Side-chain variants of a minibinder against a Streptomyces HxlR family regulator

The site on this Streptomyces HxlR family transcriptional regulator posed a problem of mixed chemistry. Its largely helical surface set leucines and aromatic rings among charged and polar side chains, so a partner had to cover nonpolar groups while leaving their polar neighbours in reach of water or a hydrogen bond. The binder was an 80-residue miniprotein. All structures and outcomes described here were computed rather than measured, and real binding may differ.

Target sequence: MGCTRVLDMNTCGVTAAITVIDGKWKTSLLWLLEAGPQRPGELRRQLPGLSEKVLTEALRAMEADGLVHREVHDVLPLKTVYSLTAFGRELSELLAPLSDWGHRHMEKQAAS

Starting binder sequence: SNNFEERFLNMGMNKFREQGTDMGDVAAVYRTLREIIEEGLEELDKMDLSPQEAAEALSVMKTFTFTVMFYALKLQKARQ

Predicted complex (target, then binder):
């Protein structure tokens, strides 16, 4: 479990205050969507301080940039699910060494 | 540790310039970013970081990487 996944989420209060100005919500969403397709509500619950409006704006921007795919299931009630595109997965792979490093650093700190 | 942010950002921008990376070529940008990340992590390995300092350093690297990739995708899309 890497620093970028756990520490960023656990410190999201501080990071969220910084990223309210913009720029970091997309990174957090990318990390969360690595785990697989998720609904907006699931994403919000994992990112305290992120409003529904800001979440929607970020997801739509990521969709427009080709990083996520938005799928609407037409079973009532309507269900919207976001997932990474091939480009989104490539970006996730690019960032994997940071996650790996963070995890090793966290293990090192916990063992001492 | 705030010294890391300045050094990393300077190294990253310089590598794009030195390699002449076409910012509208997402594959080329990806390759350059991978080198930048590897060099940044090598630098972090030399430092004795607290958990918070490590988180901040990784946040800098993530933000740079994501921002540059978004910029590259925007340029690639504009060419189409």

The starting binder met the target mainly through its second and third helices and the loop between them. Each trial made one mutation in the reference, meaning the best design up to that point, and was judged against it.

Trial 1 put isoleucine in place of Leu49 in the binder's loop, after which the predicted affinity was about the same. The backbone hydrogen bonds to target His105 and Gln109 gave way to glancing contacts with those residues and Trp101 as the binder shifted. The lost bonds carried no evident cost, and leucine stayed.

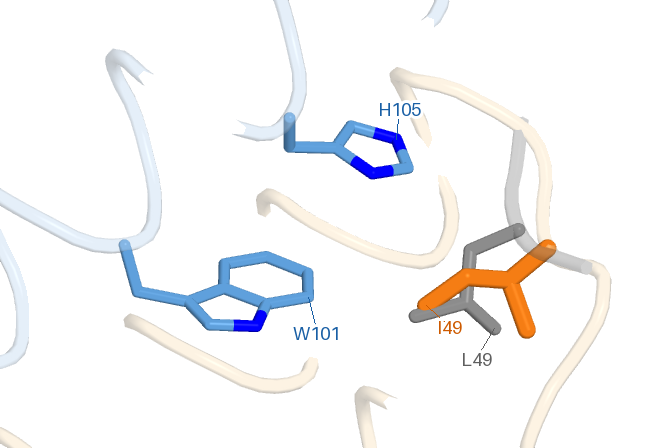
Isoleucine (new side chain, orange) in place of binder Leu49 (old side chain, gray), with target Trp101 and His105 in blue. These views use one predicted model apiece and draw its polar contacts as dashes; the discussion ignores those that don't recur across predictions.

When trial 2 introduced methionine in place of Leu49, the modelled complex was about as tight as before. Methionine lay against target Trp101 and kept the backbone bond to Gln109, but not to His105. Binder Thr63 and Thr67 also reached target Ile18 and Val14, respectively. These exchanges brought no net gain, and the reference stood.

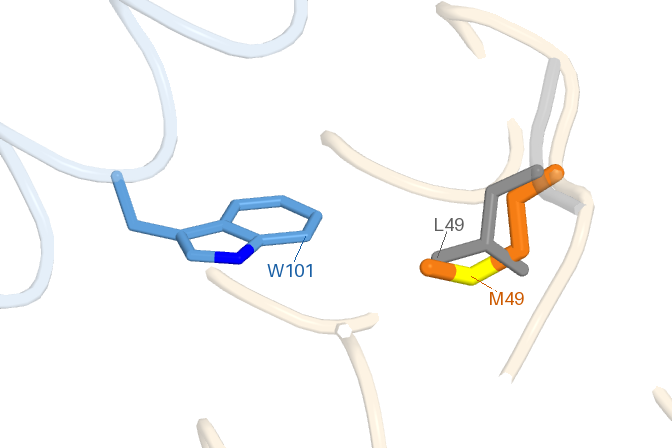
Methionine in place of binder Leu49, with target Trp101.

In trial 3, phenylalanine in place of Leu41 on the second helix greatly weakened the predicted association. Leucine had nestled against target Pro97, Leu98 and Trp101, whereas the variant could not be placed reliably on the target. A rigid ring may have been too bulky for that space, and the mutation was dropped.

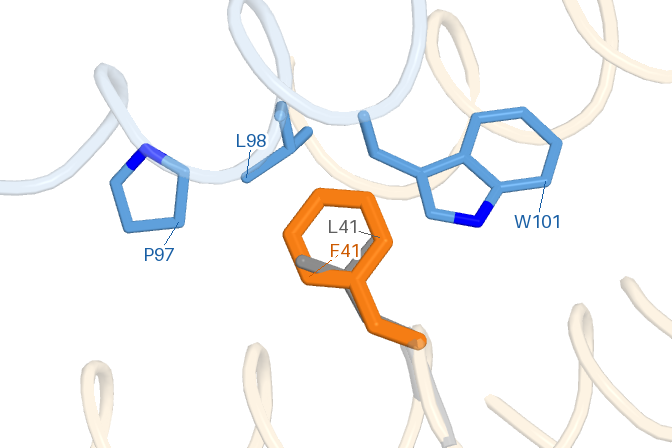
Phenylalanine in place of binder Leu41, overlaid on the earlier pose with target Pro97, Leu98 and Trp101.

The trial 4 variant, with histidine in place of Lys62 on the third helix, outperformed the reference in predicted binding. Lysine had rested on target Thr27, and histidine touched Leu95 as well. A compact, mostly neutral ring probably suited this partly nonpolar spot better than a flexible, charged chain. His62 was carried forward.

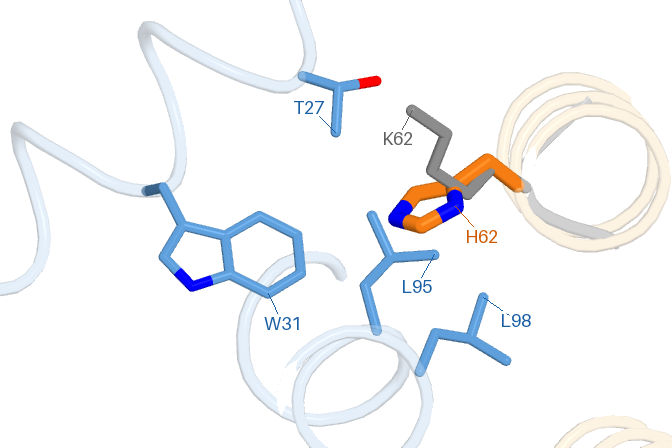
Histidine in place of binder Lys62, with target Thr27, Trp31, Leu95 and Leu98.

In trial 5, the binder with tryptophan in place of Leu58 was predicted to bind less well than the reference. This third-helix position still met target Leu98 and Trp101 and added a hydrogen bond to the Leu98 backbone, but binder Phe70 lost contact with target Leu67. Accommodating the large ring may have disturbed packing farther along the helix, so leucine remained.

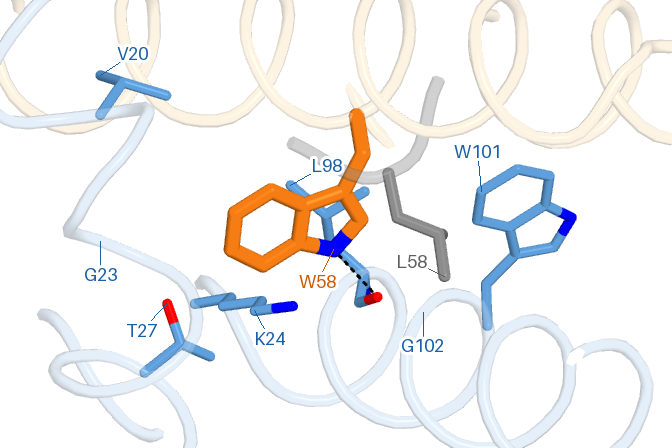
Tryptophan in place of binder Leu58, with target residues including Thr27, Leu98, Trp101 and Gly102.

With leucine in place of Phe70 in trial 6, the computed affinity improved. Phenylalanine, on the third helix, had touched target Asp65 and Leu67, while leucine met Asp65 and Phe87 in a shifted pose. The smaller hydrophobic side chain perhaps let the helix settle more favorably. This variant became the reference.

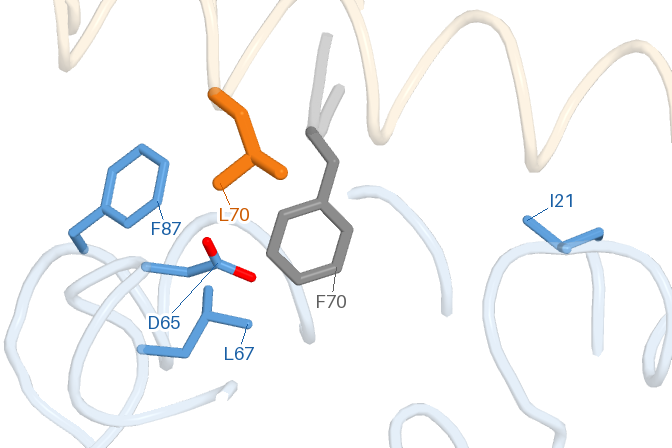
Leucine in place of binder Phe70, with target Ile21, Asp65, Leu67 and Phe87.

After trial 7 put glutamate in place of Leu58, the predicted affinity was lower. Contact with target Leu98 survived, but that with Trp101 disappeared, as did the backbone hydrogen bond from binder Leu49 to target His105. The cost of drawing a carboxylate out of water onto a nonpolar surface was a likely cause. The mutation was discarded.

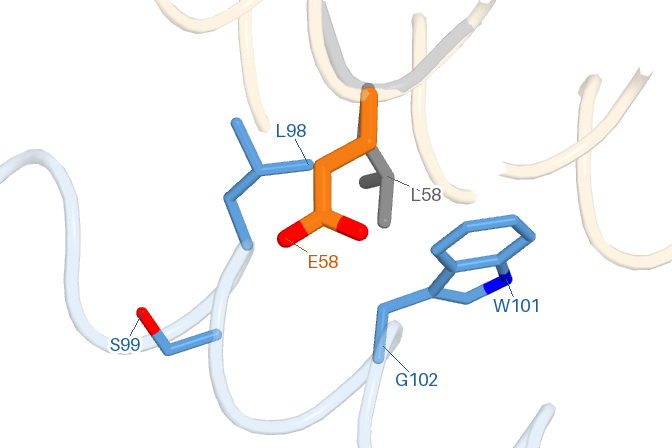
Glutamate in place of binder Leu58, with target Leu98, Ser99, Trp101 and Gly102.

When trial 8 introduced glutamate in place of Tyr30 on the second helix, the complex was essentially no different in predicted strength. Tyrosine had lain against target Glu90 and Leu94 and hydrogen-bonded to Glu93. Glutamate kept the Leu94 contact but brought its negative charge near Glu90. The binder moved, though the contacts did not explain the absence of a penalty. Tyrosine was retained.

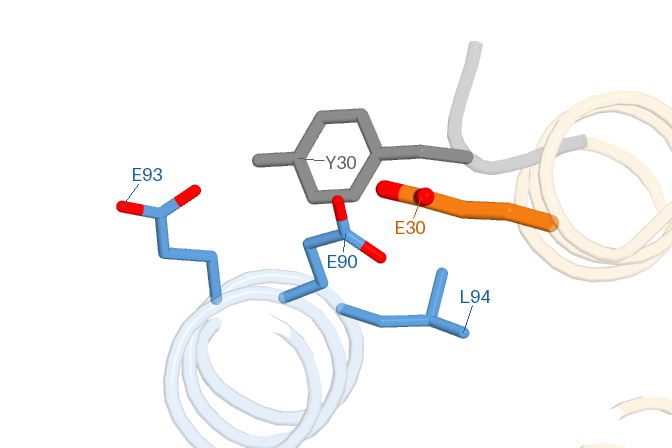
Glutamate in place of binder Tyr30, with target Glu90, Glu93 and Leu94.

Relative to the reference, asparagine in place of Leu41 weakened the modelled association in trial 9. The pose changed, and packing against target Pro97, Leu98 and Trp101 was traded for a hydrogen bond to the Pro97 backbone. That bond apparently could not repay the lost hydrophobic contact, and leucine was kept.

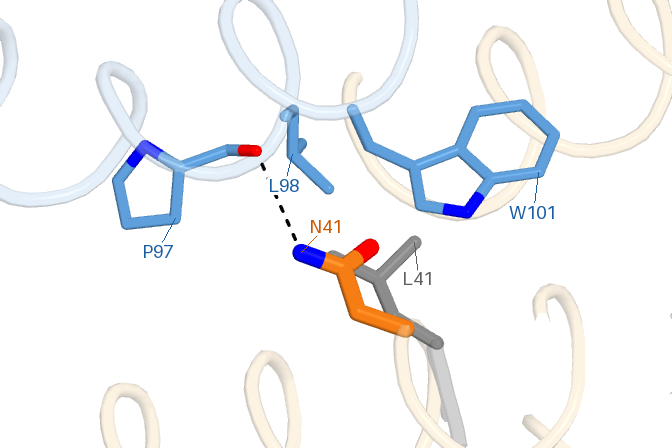
Asparagine in place of binder Leu41, with target Pro97, Leu98 and Trp101.

The trial 10 variant, with asparagine in place of Leu73 late in the third helix, surpassed the reference in predicted binding. Both side chains leaned on target Phe87, so the contacts left the gain unexplained. Asn73 joined His62 and Leu70 in the reference.

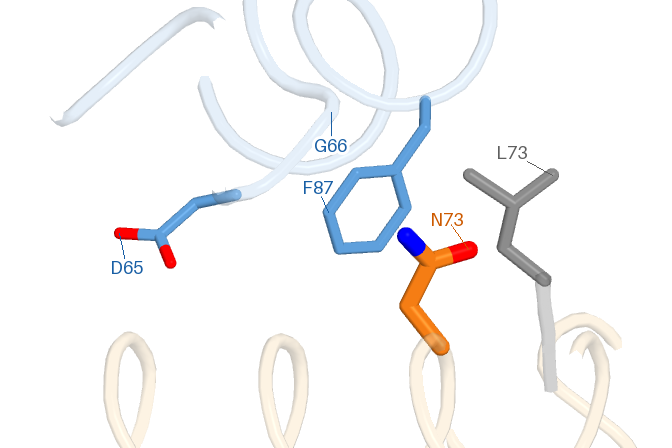
Asparagine in place of binder Leu73, with target Asp65, Gly66 and Phe87.

In trial 11, the binder with leucine in place of Pro51 roughly matched the reference in computed affinity. At the start of the third helix, leucine preserved proline's contact with target Gln109 and also reached Met106 as the binder repositioned. The added nonpolar contact gave no clear advantage, and proline stayed.

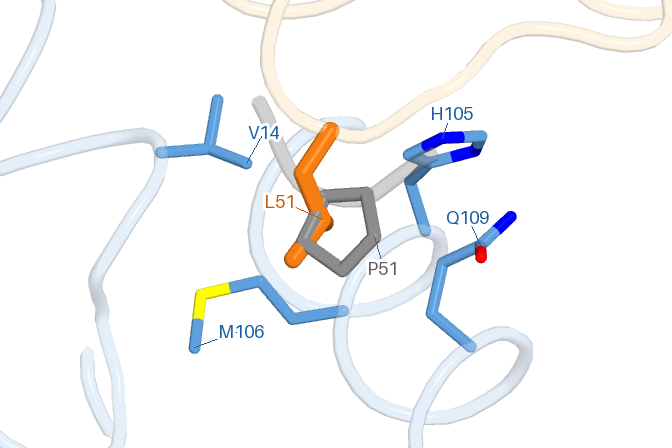
Leucine in place of binder Pro51, with target Val14, His105, Met106 and Gln109.

With valine in place of Phe66 in trial 12, the predicted affinity was practically unaltered. From the third helix, the ring had spanned target Lys26, Leu30, Leu67, Leu91 and Leu95. Valine reached only Leu95, and binder Leu70 also lost touch with target Leu67. Why so much packing could be spared was unclear, and the reference was unchanged.

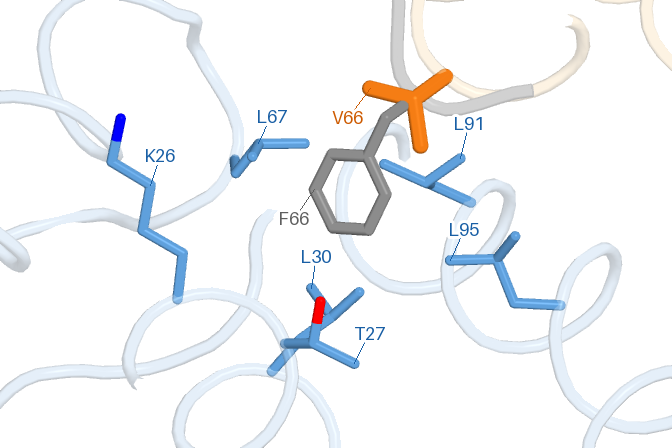
Valine in place of binder Phe66, with target Lys26, Thr27, Leu30, Leu67, Leu91 and Leu95.

After trial 13 put lysine in place of Leu58, the expected affinity was far lower. Leucine had covered target Leu98 and Trp101, but no dependable bound arrangement emerged with lysine, which was rejected. Together with the glutamate and tryptophan results, this suggested a site suited to a medium-sized nonpolar side chain and intolerant of either charge.

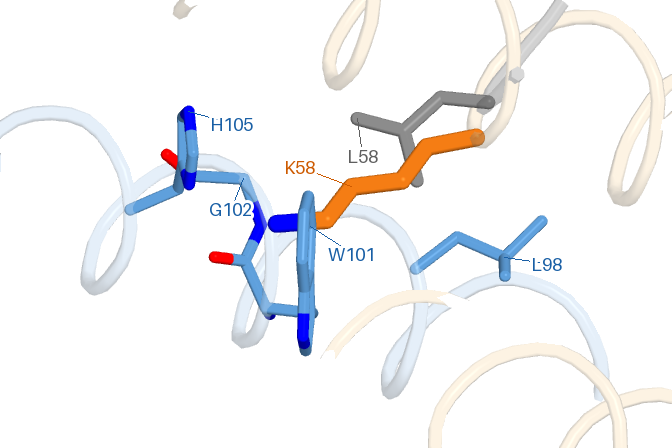
Lysine in place of binder Leu58, overlaid on the earlier pose with target Leu98, Trp101, Gly102 and His105.

When trial 14 introduced lysine in place of Ser50 in the loop, the modelled complex was about equally tight. Although the pose shifted, both residues only grazed target His105. The new charge could probably stay in water at this peripheral position. Serine remained.

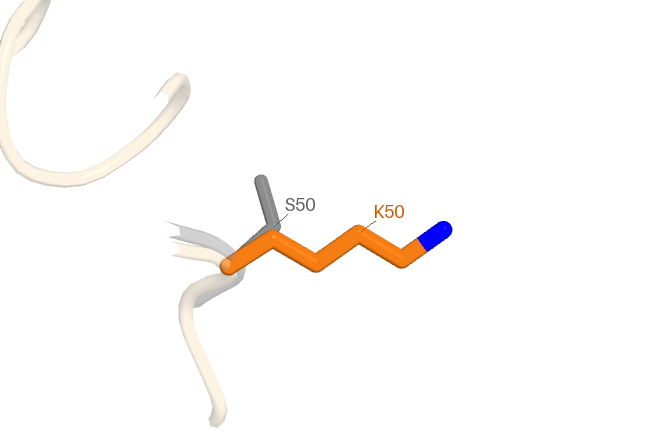
Lysine in place of binder Ser50, with no target residue near enough to be drawn.

In trial 15, tryptophan in place of Phe66 strengthened the predicted association. The indole kept the contacts with target Lys26, Leu30, Leu67, Leu91 and Leu95 and extended to Thr27. It may have filled this hollow more completely, although valine's near tie with phenylalanine argued against a simple dependence on size. Trp66 was carried forward.

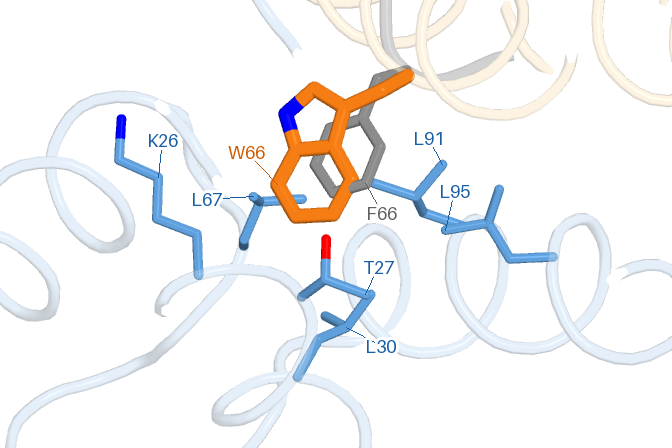
Tryptophan in place of binder Phe66, with target Lys26, Thr27, Leu30, Leu67, Leu91 and Leu95.

The trial 16 variant, with tryptophan in place of Val68 on the third helix, paralleled the reference in predicted binding. Neither side chain made consistent contact with the target, so the larger ring presumably had nothing to cover. It was not adopted.

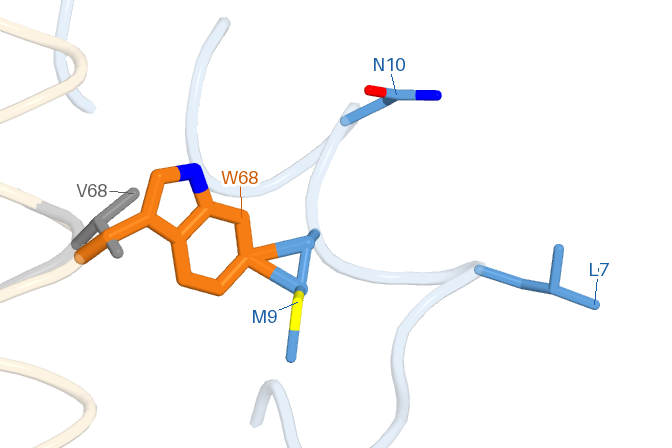
Tryptophan in place of binder Val68, with target Leu7, Met9 and Asn10.

In trial 17, the binder with lysine in place of Arg34 on the second helix was predicted to bind about as well as the reference. Arginine had lain along target Leu94, which lysine only brushed, while binder His62 picked up a contact with target Ile18. The swap preserved the positive charge and seemed to matter little, so arginine stayed.

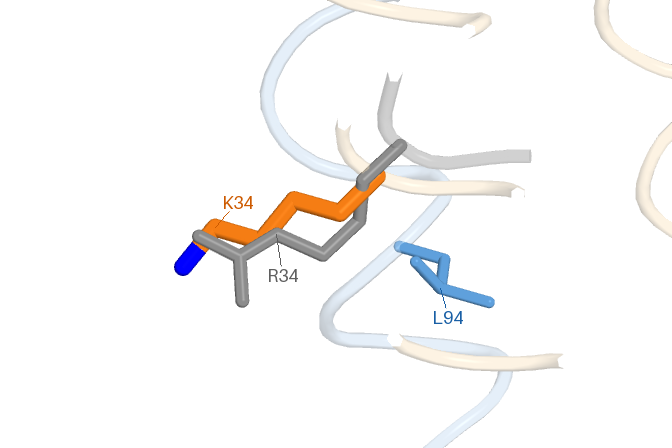
Lysine in place of binder Arg34, with target Leu94.

With alanine in place of Tyr30 in trial 18, the computed affinity was about unchanged. In a shifted pose, alanine touched target Glu90 but gave up the Leu94 contact and the hydrogen bond to Glu93. As with glutamate, the tyrosine's interactions appeared dispensable, but removing them offered no gain and the reference stood.

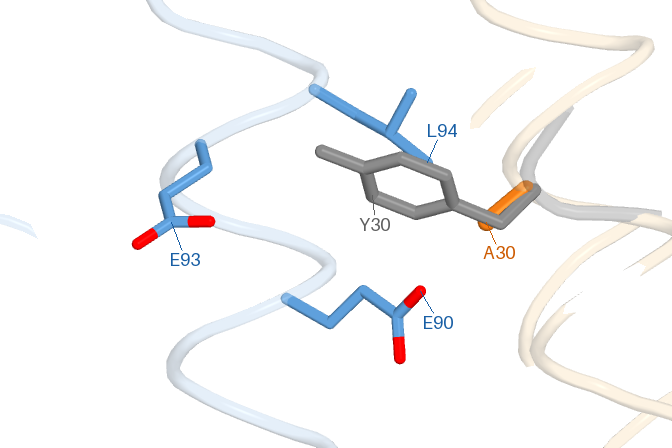
Alanine in place of binder Tyr30, with target Glu90, Glu93 and Leu94.

The best design overall carried histidine in place of Lys62, tryptophan in place of Phe66, leucine in place of Phe70 and asparagine in place of Leu73, all on the third helix. Its predicted binding was far better than that of the start.

Final binder sequence: SNNFEERFLNMGMNKFREQGTDMGDVAAVYRTLREIIEEGLEELDKMDLSPQEAAEALSVMHTFTWTVMLYANKLQKARQ

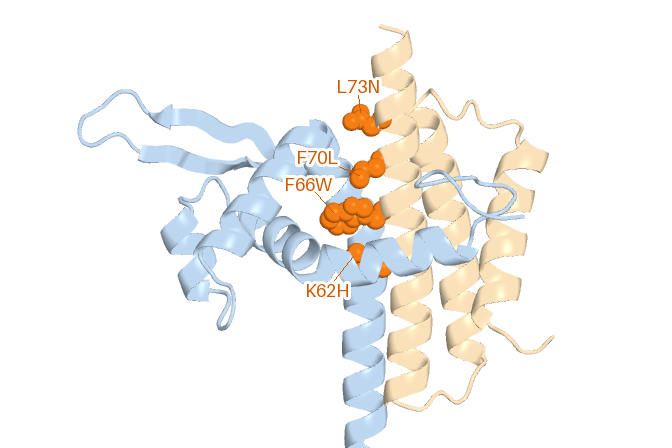
The whole final complex, with the target in pale blue, the binder in pale orange and side chains that differ from the start as orange spheres.

Against this target, the predictions favored leucine at binder positions 41 and 58, covering the patch around target Leu98 and Trp101. Along the third helix, they preferred histidine at 62 against target Thr27 and Leu95, tryptophan at 66 among the target's leucines, and leucine at 70 and asparagine at 73 beside target Phe87. Binder positions 30, 34, 49, 50, 51 and 68 tolerated the replacements tried without benefiting. Other contacts, including binder Asp45 hydrogen-bonding to target Trp101 and binder Met69 lying on target Phe87, Leu91 and Leu94, went untested. The changes to avoid, by these predictions, were an aromatic ring at either 41 or 58, a polar amide at 41, and a charge of either sign at 58.